# Mutations in a minibinder against a Rieske domain protein

The target, a Rieske domain-containing protein from a Gammaproteobacteria bacterium: MKRREIIAALGAFTIGIKPVRGAKPDRIKPQVGDVLVHAFGEKAGVVIQSDDIETDRVFAFPMSPEGVVRRGSLHNQVTLLRLDESLMSVKTKRHAAGPILAVSAACTHTGCEVSGWEPETNELVCPCHGSRFDVLDASRVLLGPAAKPLALLPIANIEGSFQVTGKFSRRVGPEPAF

The starting design, a 65-residue minibinder: QYPYYDDVKDQFDYFLYDLKYQKEQADFYFESYLSELEMYYERGFLSKEDYEEFYNLFKEAYENR

Folding the sequences together gives this model.
């Protein structure tokens, strides 16, 4: 049973028209013009700068121009990585802001957070089943039960911040299986 | 309210599939999903009540596999 805010039960009967249910602003998928902000910790919600991203991964959410951090689902969480541009595939480079790539945090196997990062091999690692993804090559699967690459969020560097420039490269998270 | 409730609910449904079809890996998967659950709670993305609810669901499913 899903526990969520229940607004809908009372509002639908007054005129026989169901209210239009939009996603809450924090559950809306990333939009063009969003800026990436730190996801967690003391800097949560602070706009990420290029020098915040070194050898370790940085967890992020998109934030709307109105200041709404889209933190309402893991499907909006991305991991920012600094990579060697000369080693990126063409598809990877098209989504990157120079050396900086934004990769969905939602595993394509079962939707766990892909929190593991191995900078020596440029691999993201999902802890739930051990899937490994090659971030230099459009985050394609290298190992494990995941069958699809991680989605890429296209970004550009705009005056030192990272702005979303398009939709995710594919469906975030697992394919519908059930 | 708390962001990751639905995400964990979906993860639990996959864990039930793992217990049915990946029995040899059940111990590893159980520990991995519990680690994810704890991480979401520690980050403030699950309430205490939801964390305890899912913890018990994962544990009961694992123990009754």
């Amino acid at each position: 049973m899903k526990r969520r805010e229940i607004i809908a039960a009372l509002g639908a009967f007054t005129i026989g028209i169901k209210p239009v249910r939009g996603a809450k602003p924090d559950r809306i998928k990333p939009q063009v013009g969003d800026v990436l902000v730190h996801a967690f910790g003391e800097k949560a919600g602070v706009v990420i700068q290029s020098d915040d991203i070194e050898t370790d991964r940085v967890f992020a959410f998109p934030m709307s121009p109105e200041g709404v951090v889209r933190r309402g689902s893991l499907h909006n969480q991305v991991t920012l990585l600094r990579l060697d541009e000369s080693l990126m595939s063409v598809k990877t480079k098209r989504h990157a802001a120079g050396p900086i790539l934004a990769v969905s945090a939602a595993c394509t196997h079962t939707g766990c957070e892909v929190s593991g990062w191995e900078p020596e091999t440029n691999e993201l690692v999902c802890p739930c089943h051990g899937s490994r993804f090659d971030v230099l090559d459009a985050s394609r699967v290298l190992l494990g039960p995941a069958a699809k690459p991680l989605a890429l969020l296209p970004i550009a560097n705009i005056e030192g911040s990272f702005q979303v420039t398009g939709k995710f490269s594919r469906r975030v998270g697992p394919e519908p299986a059930f | 309210q708390y962001p990751y409730y639905d995400d964990v609910k979906d993860q639990f449904d996959y864990f039930l599939y793992d217990l049915k079809y990946q029995k040899e890996q059940a111990d590893f998967y159980f520990e991995s999903y519990l680690s994810e659950l704890e991480m979401y709670y520690e980050r403030g993305f699950l309430s205490k009540e939801d964390y305890e609810e899912f913890y018990n669901l994962f544990k009961e499913a694992y123990e009754n596999r």

The site consisted mostly of target loops. The binder's N-terminal loop, the start of helix 1 and the loop after helix 2 met a patch formed by target R27, F40, F61, R71 to L74 and Q77. Both binder helices also lay against a second patch, comprising target T110 to E113, P127 to H129 and P174.

All structures and binding outcomes here were computed by a predictive model, and none was measured. Each variant was made from, and compared with, the best design so far, called the reference. Mutations always refer to the binder.

## Q1I

Binder Q1, in the N-terminal loop, only grazed target K24. Replacing it with isoleucine was predicted to weaken binding, and the starting design remained the reference. The new side chain rested against target I15, so the contacts did not explain the decline.

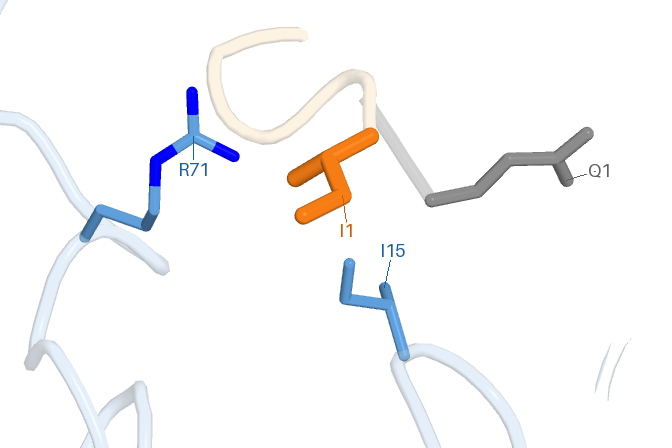
Q1I near target I15 and R71, with the old binder laid onto the new pose, the old side chain in gray, the new one in orange and target residues in blue. Dashes in these pictures mark polar contacts in a single prediction; only those that persist from model to model count as bonds in the text.

## Q1E/E36S

This variant put an acid at the lightly engaged first position and shortened binder E36. In helix 2, that glutamate lay against target C112 and C128 and hydrogen-bonded to the backbone of target E113. The pair was predicted to weaken binding sharply and was dropped. No reliable pose emerged. Serine may have been too short to do the glutamate's work, but its effect could not be separated from that of Q1E.

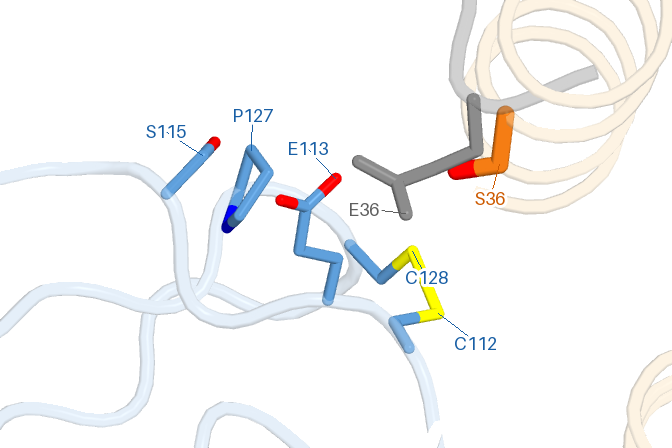
E36S with target C112, E113, P127 and C128.

## Y4F/E36Q

Binder Y4, in the N-terminal loop, sat against target F61, S73 and L74 and hydrogen-bonded to target Q77. Its hydroxyl was removed, while binder E36, beside target C112, E113 and C128, became an amide. Together the mutations were predicted to strengthen binding greatly, and this variant became the reference.

Binder F4 kept the ring's packing without the hydrogen bond. Binder Q36 kept the glutamate's contacts and added packing against target E113, while binder D7 settled against target S73. A neutral amide may have eased repulsion from the acidic target E113, and phenylalanine may have better suited its hydrophobic neighbors. Neither mutation was tested alone.

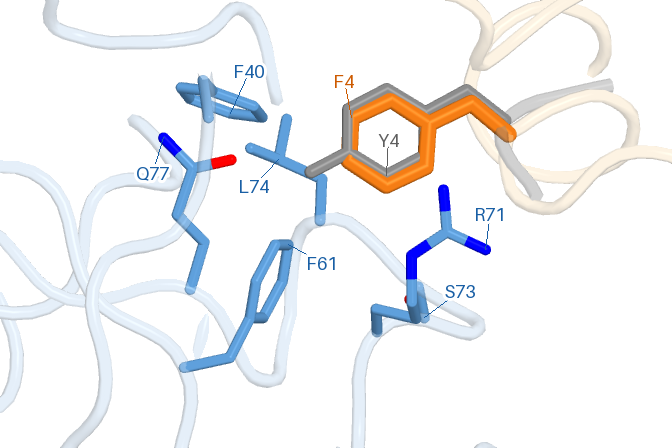
Y4F among target F61, S73, L74 and Q77.

## S32A/F45M

In helix 2, binder S32 touched target C128 and hydrogen-bonded to the backbone of target P127. Binder F45, in the following loop, leaned on target F40, F61 and R71. Predicted binding strengthened with alanine and methionine in their places, and both were carried forward.

The alanine still touched target C128 without the hydrogen bond, and the methionine met the same partners as the ring it replaced. Alanine's preference for helices or methionine's flexible fit could have accounted for the gain, though the contacts did not decide between them.

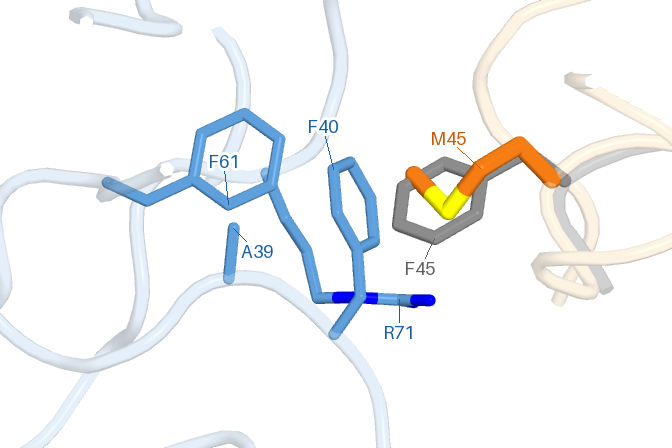
F45M beside target A39, F40, F61 and R71.

## F4I

The ring of binder F4, seated against target F61, S73 and L74, was exchanged for a branched aliphatic side chain. This single mutation was predicted to weaken binding severely and was not kept.

Isoleucine reached only target L74. Nearby, binder P3 lost its packing with target R71, binder D6 its salt bridge to target R27, and binder D7 its hydrogen bond to target S73, although binder Y40 gained contact with target L74. Hydrophobicity alone seemed insufficient: the broad ring probably helped position the whole N-terminal segment.

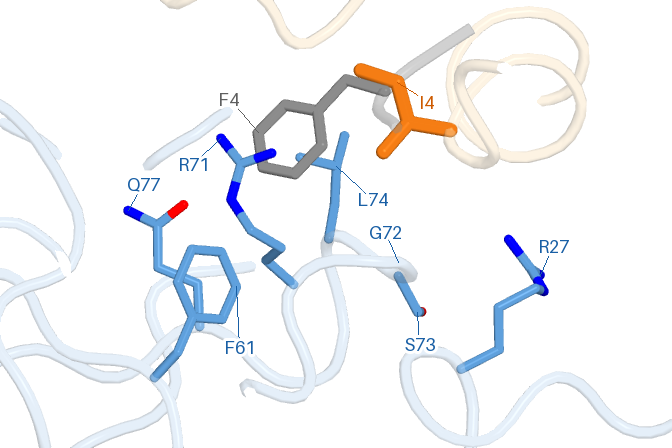
F4I with target R27, F61, R71, S73 and L74.

## K9Y/D10Y

Binder K9 and D10, neither of which had a lasting target contact from helix 1, both became tyrosine. The prediction was for weaker binding, so the reference stood.

Binder Y9 found no steady partner, and binder Y10 merely brushed target T110 and P174. On helix 2, binder Q36 lost its packing against target E113 and C128, and binder Y40 lost its hydrogen bond to the target E113 backbone. The rings apparently added bulk while offering little new interface.

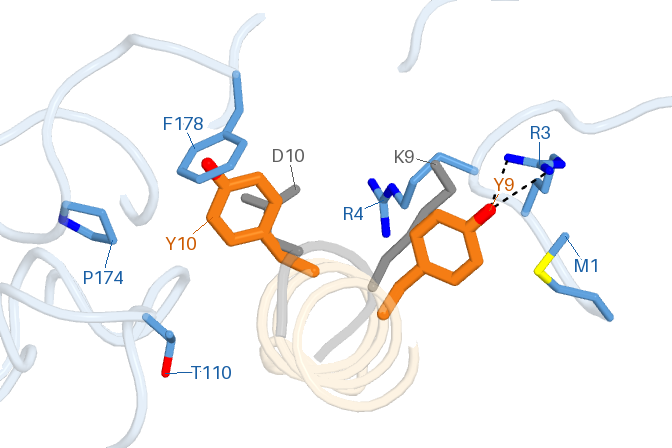
K9Y and D10Y with target R3, R4, T110, P174 and F178.

## A32S/M45A

Binder A32, which touched target C128, returned to serine, and binder M45, which lay on target F40, F61 and R71, was cut back to alanine. The combination was predicted to weaken binding by a wide margin and was discarded.

Serine recovered its hydrogen bond to the target P127 backbone, but binder A45 made no stable contact. Binder Q36 and Y40 lost the same contacts as in K9Y/D10Y. The earlier design with S32 and F45 had trailed this reference by less, which suggested that emptying position 45 was a substantial part of the cost.

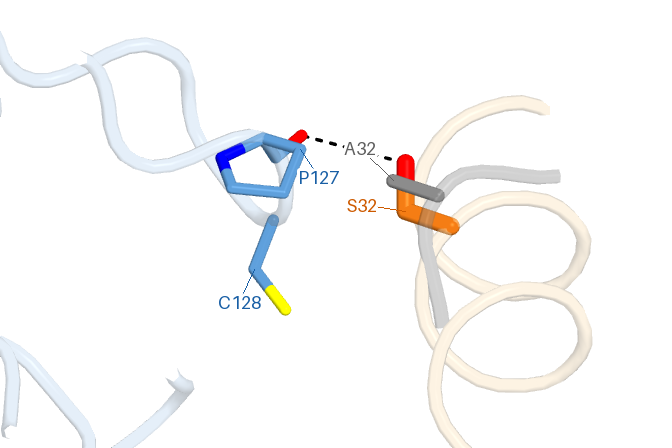
A32S next to target P127 and C128.

## Q1R/Y29R

Arginine replaced both binder Q1, in glancing contact with target K24, and binder Y29, which rested on target H129 from helix 2. Binding was predicted to weaken, and neither mutation was retained.

Binder R1 had no consistent partner, while binder R29 stayed against target H129 and added a hydrogen bond to it. Packing was lost between binder Q11, A32 and Q36 and target G111, C128 and E113, respectively. The new bond may not have made up for a looser fit nearby, though either arginine could have been responsible.

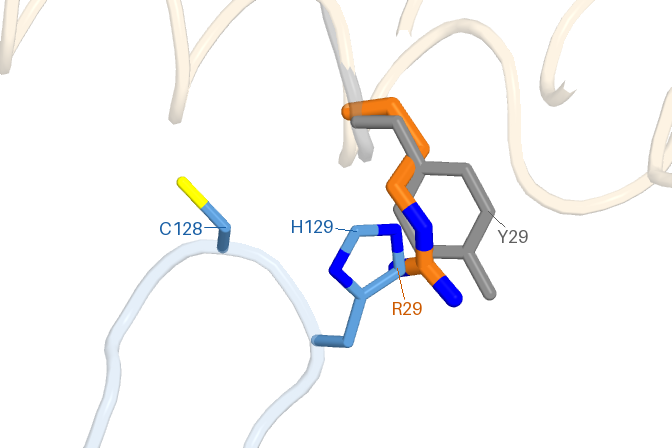
Y29R beside target C128 and H129.

## D10H

Binder D10, with no steady hold on the target, was changed to histidine. Predicted binding was essentially unchanged, and the reference kept its aspartate. The histidine only skimmed target P174, consistent with a position at the rim of the interface.

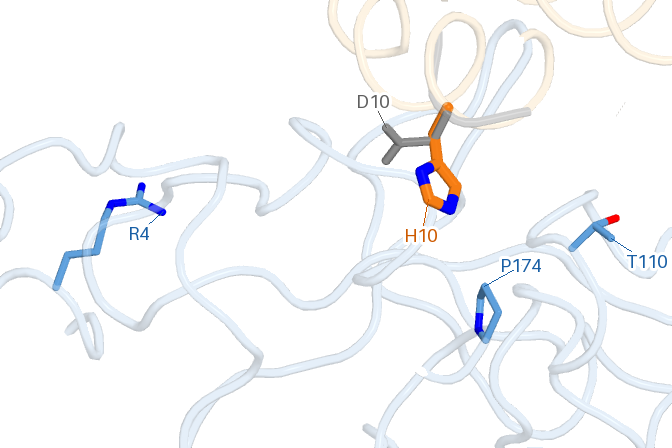
D10H near target R4, T110 and P174.

## Y5G/Q36F

Binder Y5, in helix 1, had touched target K2 in the starting design but had no persistent contact in the reference. Binder Q36 nestled against target C112, E113 and C128 and hydrogen-bonded to the E113 backbone. Glycine and phenylalanine at these positions were predicted to weaken binding drastically, leaving the reference in place.

The variant could not be placed on the target with confidence. Phenylalanine's side chain could not have made the amide's hydrogen bond, and glycine may have destabilized the start of the helix, but both explanations remained conjecture.

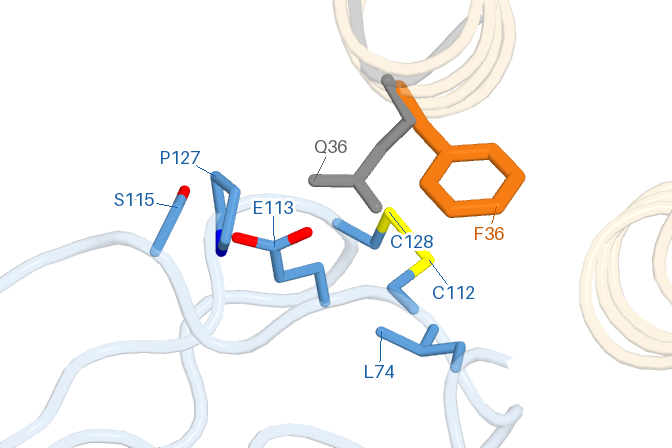
Q36F with target L74, C112, E113 and C128, the variant laid onto the earlier design's pose.

## D6H/Q36M

Binder D6, in helix 1, formed a salt bridge with target R27. It became histidine, while binder Q36, bonded to the target E113 backbone, became methionine. This pair was predicted to weaken binding and was set aside.

The histidine scarcely reached target R27. The methionine still lay against target C112 and C128 but no longer engaged target E113, and binder Y40 also lost its hydrogen bond there. Each mutation removed a polar interaction, so either or both may have contributed.

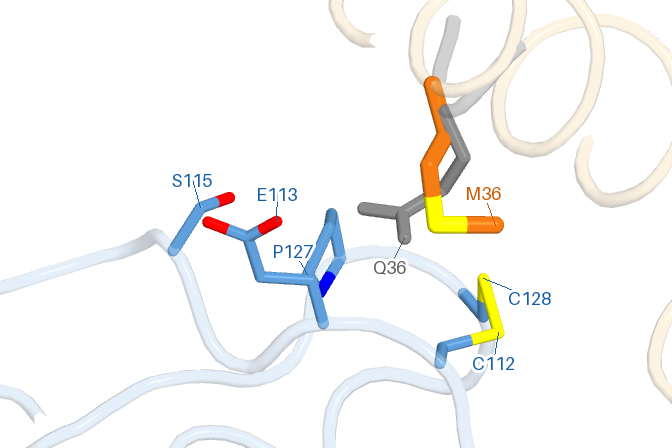
Q36M among target C112, E113, P127 and C128.

## Y5R/D7S

Binder D7, in helix 1, fitted against target S73 and L74, hydrogen-bonding to the former and to the backbone of the latter. It became serine, and the unengaged binder Y5 became arginine. Modelled binding weakened, and the reference was unchanged.

Serine kept only the bond to the target L74 backbone, and arginine found no regular partner. The backbone of binder Q1 gained a hydrogen bond to target R71, while binder Q11 lost packing with target G111. The reduced contact at position 7 was a plausible cause, although this pair did not isolate it.

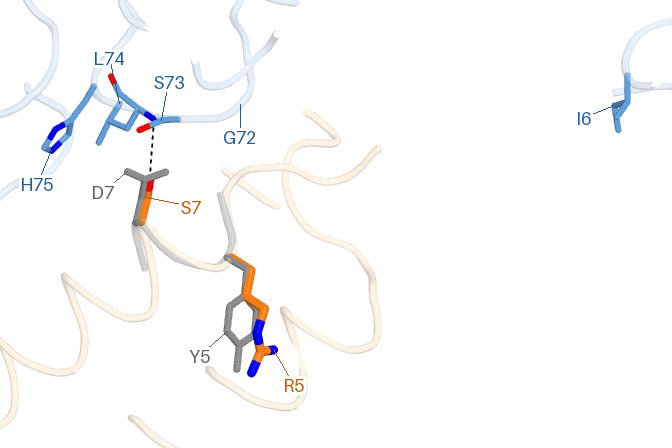
Y5R and D7S with target I6, G72, S73, L74 and H75.

## D7A

Binder D7 alone was mutated, removing the carboxylate that bonded to target S73 and the target L74 backbone. Alanine was predicted to weaken binding, so aspartate stayed. The methyl group still touched target L74, and binder Q11 gained contact with target C112, but the aspartate's hydrogen bonds were gone. Together with the serine variant, this suggested that the target's S73 and L74 were best served by a side chain able to bond to both.

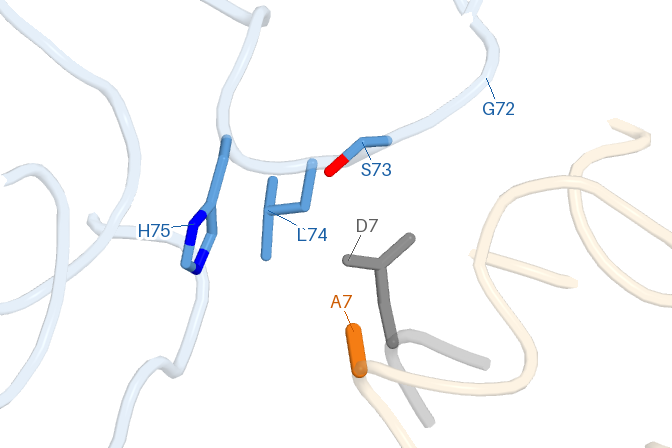
D7A beside target G72, S73, L74 and H75.

## F4H

Histidine put a smaller, more polar ring where binder F4 met target F61, S73 and L74. It was predicted to weaken binding greatly, and phenylalanine was retained.

Binder H4 hydrogen-bonded to the target R71 backbone and lay against target G72, S73 and L74, but missed target F61. Binder P3 lost target R71 and binder D7 lost target S73, while binder Y40 and M45 picked up target L74. As with isoleucine, losing target F61 coincided with disruption of neighboring contacts, supporting the inference that the phenyl ring anchored this loop.

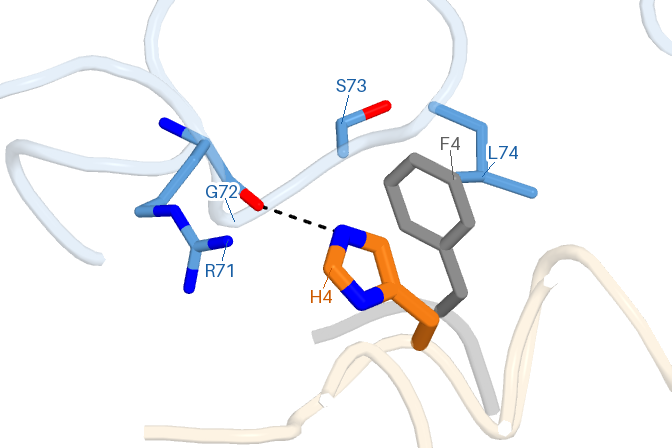
F4H with target R71, G72, S73 and L74, the old binder laid onto the new pose.

## Y14M/M45W

Binder Y14, which spanned target T110 and P174 from helix 1, became methionine. Binder M45, against target F40, F61 and R71, became tryptophan. A large weakening of binding was predicted, and the variant was not adopted.

Binder M14 held only target T110. The tryptophan spread over target A39, F40, F61, L74 and Q77 but left target R71. Binder D6 lost its salt bridge, and binder Q11 lost its hydrogen bond and packing with target G111. The bulky indole may have shifted the binder, or helix 1 may have needed the tyrosine's support.

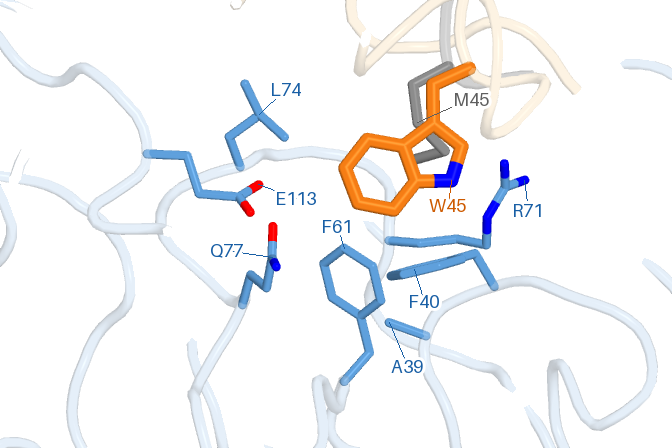
M45W among target A39, F40, F61, R71, L74 and Q77.

## Y40F

Binder Y40, in helix 2, lay against target E113 and hydrogen-bonded to its backbone. Removing the hydroxyl was predicted to strengthen binding, and this variant became the reference.

Binder F40 stayed against target E113 without the bond. Binder Q11 gained contact with target C112, while binder Q36 lost packing with target E113 and C128. These contacts did not clearly explain the gain. Possibly the hydroxyl's bond had not repaid the cost of removing it from water.

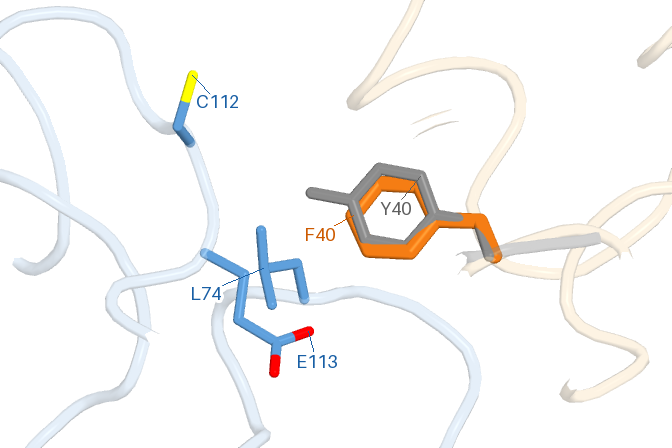
Binder Y40F near target L74, C112 and E113.

## The resulting design

The best design overall carried Y4F/S32A/E36Q/Y40F/F45M: QYPFYDDVKDQFDYFLYDLKYQKEQADFYFEAYLSQLEMFYERGMLSKEDYEEFYNLFKEAYENR

Its interface was modelled with confidence, and the mutations together were predicted to strengthen binding greatly over the start.

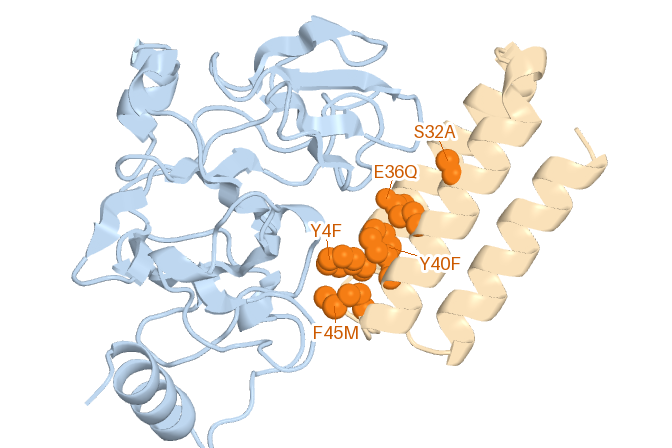
The whole final complex, with the target in pale blue, the binder in pale orange and side chains that differ from the start as orange spheres.

## What this target wants from a binder

Around target F61 and L74, the predictions favored phenylalanine at binder position 4 and aspartate at 7, both supported by single mutations. Paired mutations gave less direct support for methionine at 45 and for aspartate at 6, opposite target R27.

Around target C112, E113 and C128, they favored phenylalanine over tyrosine at binder position 40. Glutamine at 36, neutral but able to bond to the target backbone, and a small alanine at 32 were also favored, though only in combinations. Binder Y14 and Y29 supplied aromatic packing. Binder P3, Q11, D18, Y33 and R43 also carried the modelled interface, but were never varied.

The predictions argued against isoleucine or histidine at binder position 4 and against shortening 7. With less certainty, they disfavored serine or hydrophobic residues at 36 and very small or very large ones at 45. Variants that changed the peripheral positions 1, 5, 9 and 10 brought no predicted gain. Hydrogen bonds were best judged individually: the predictions favored keeping those of binder D7, yet every improvement gave up a hydroxyl that had bonded to the target.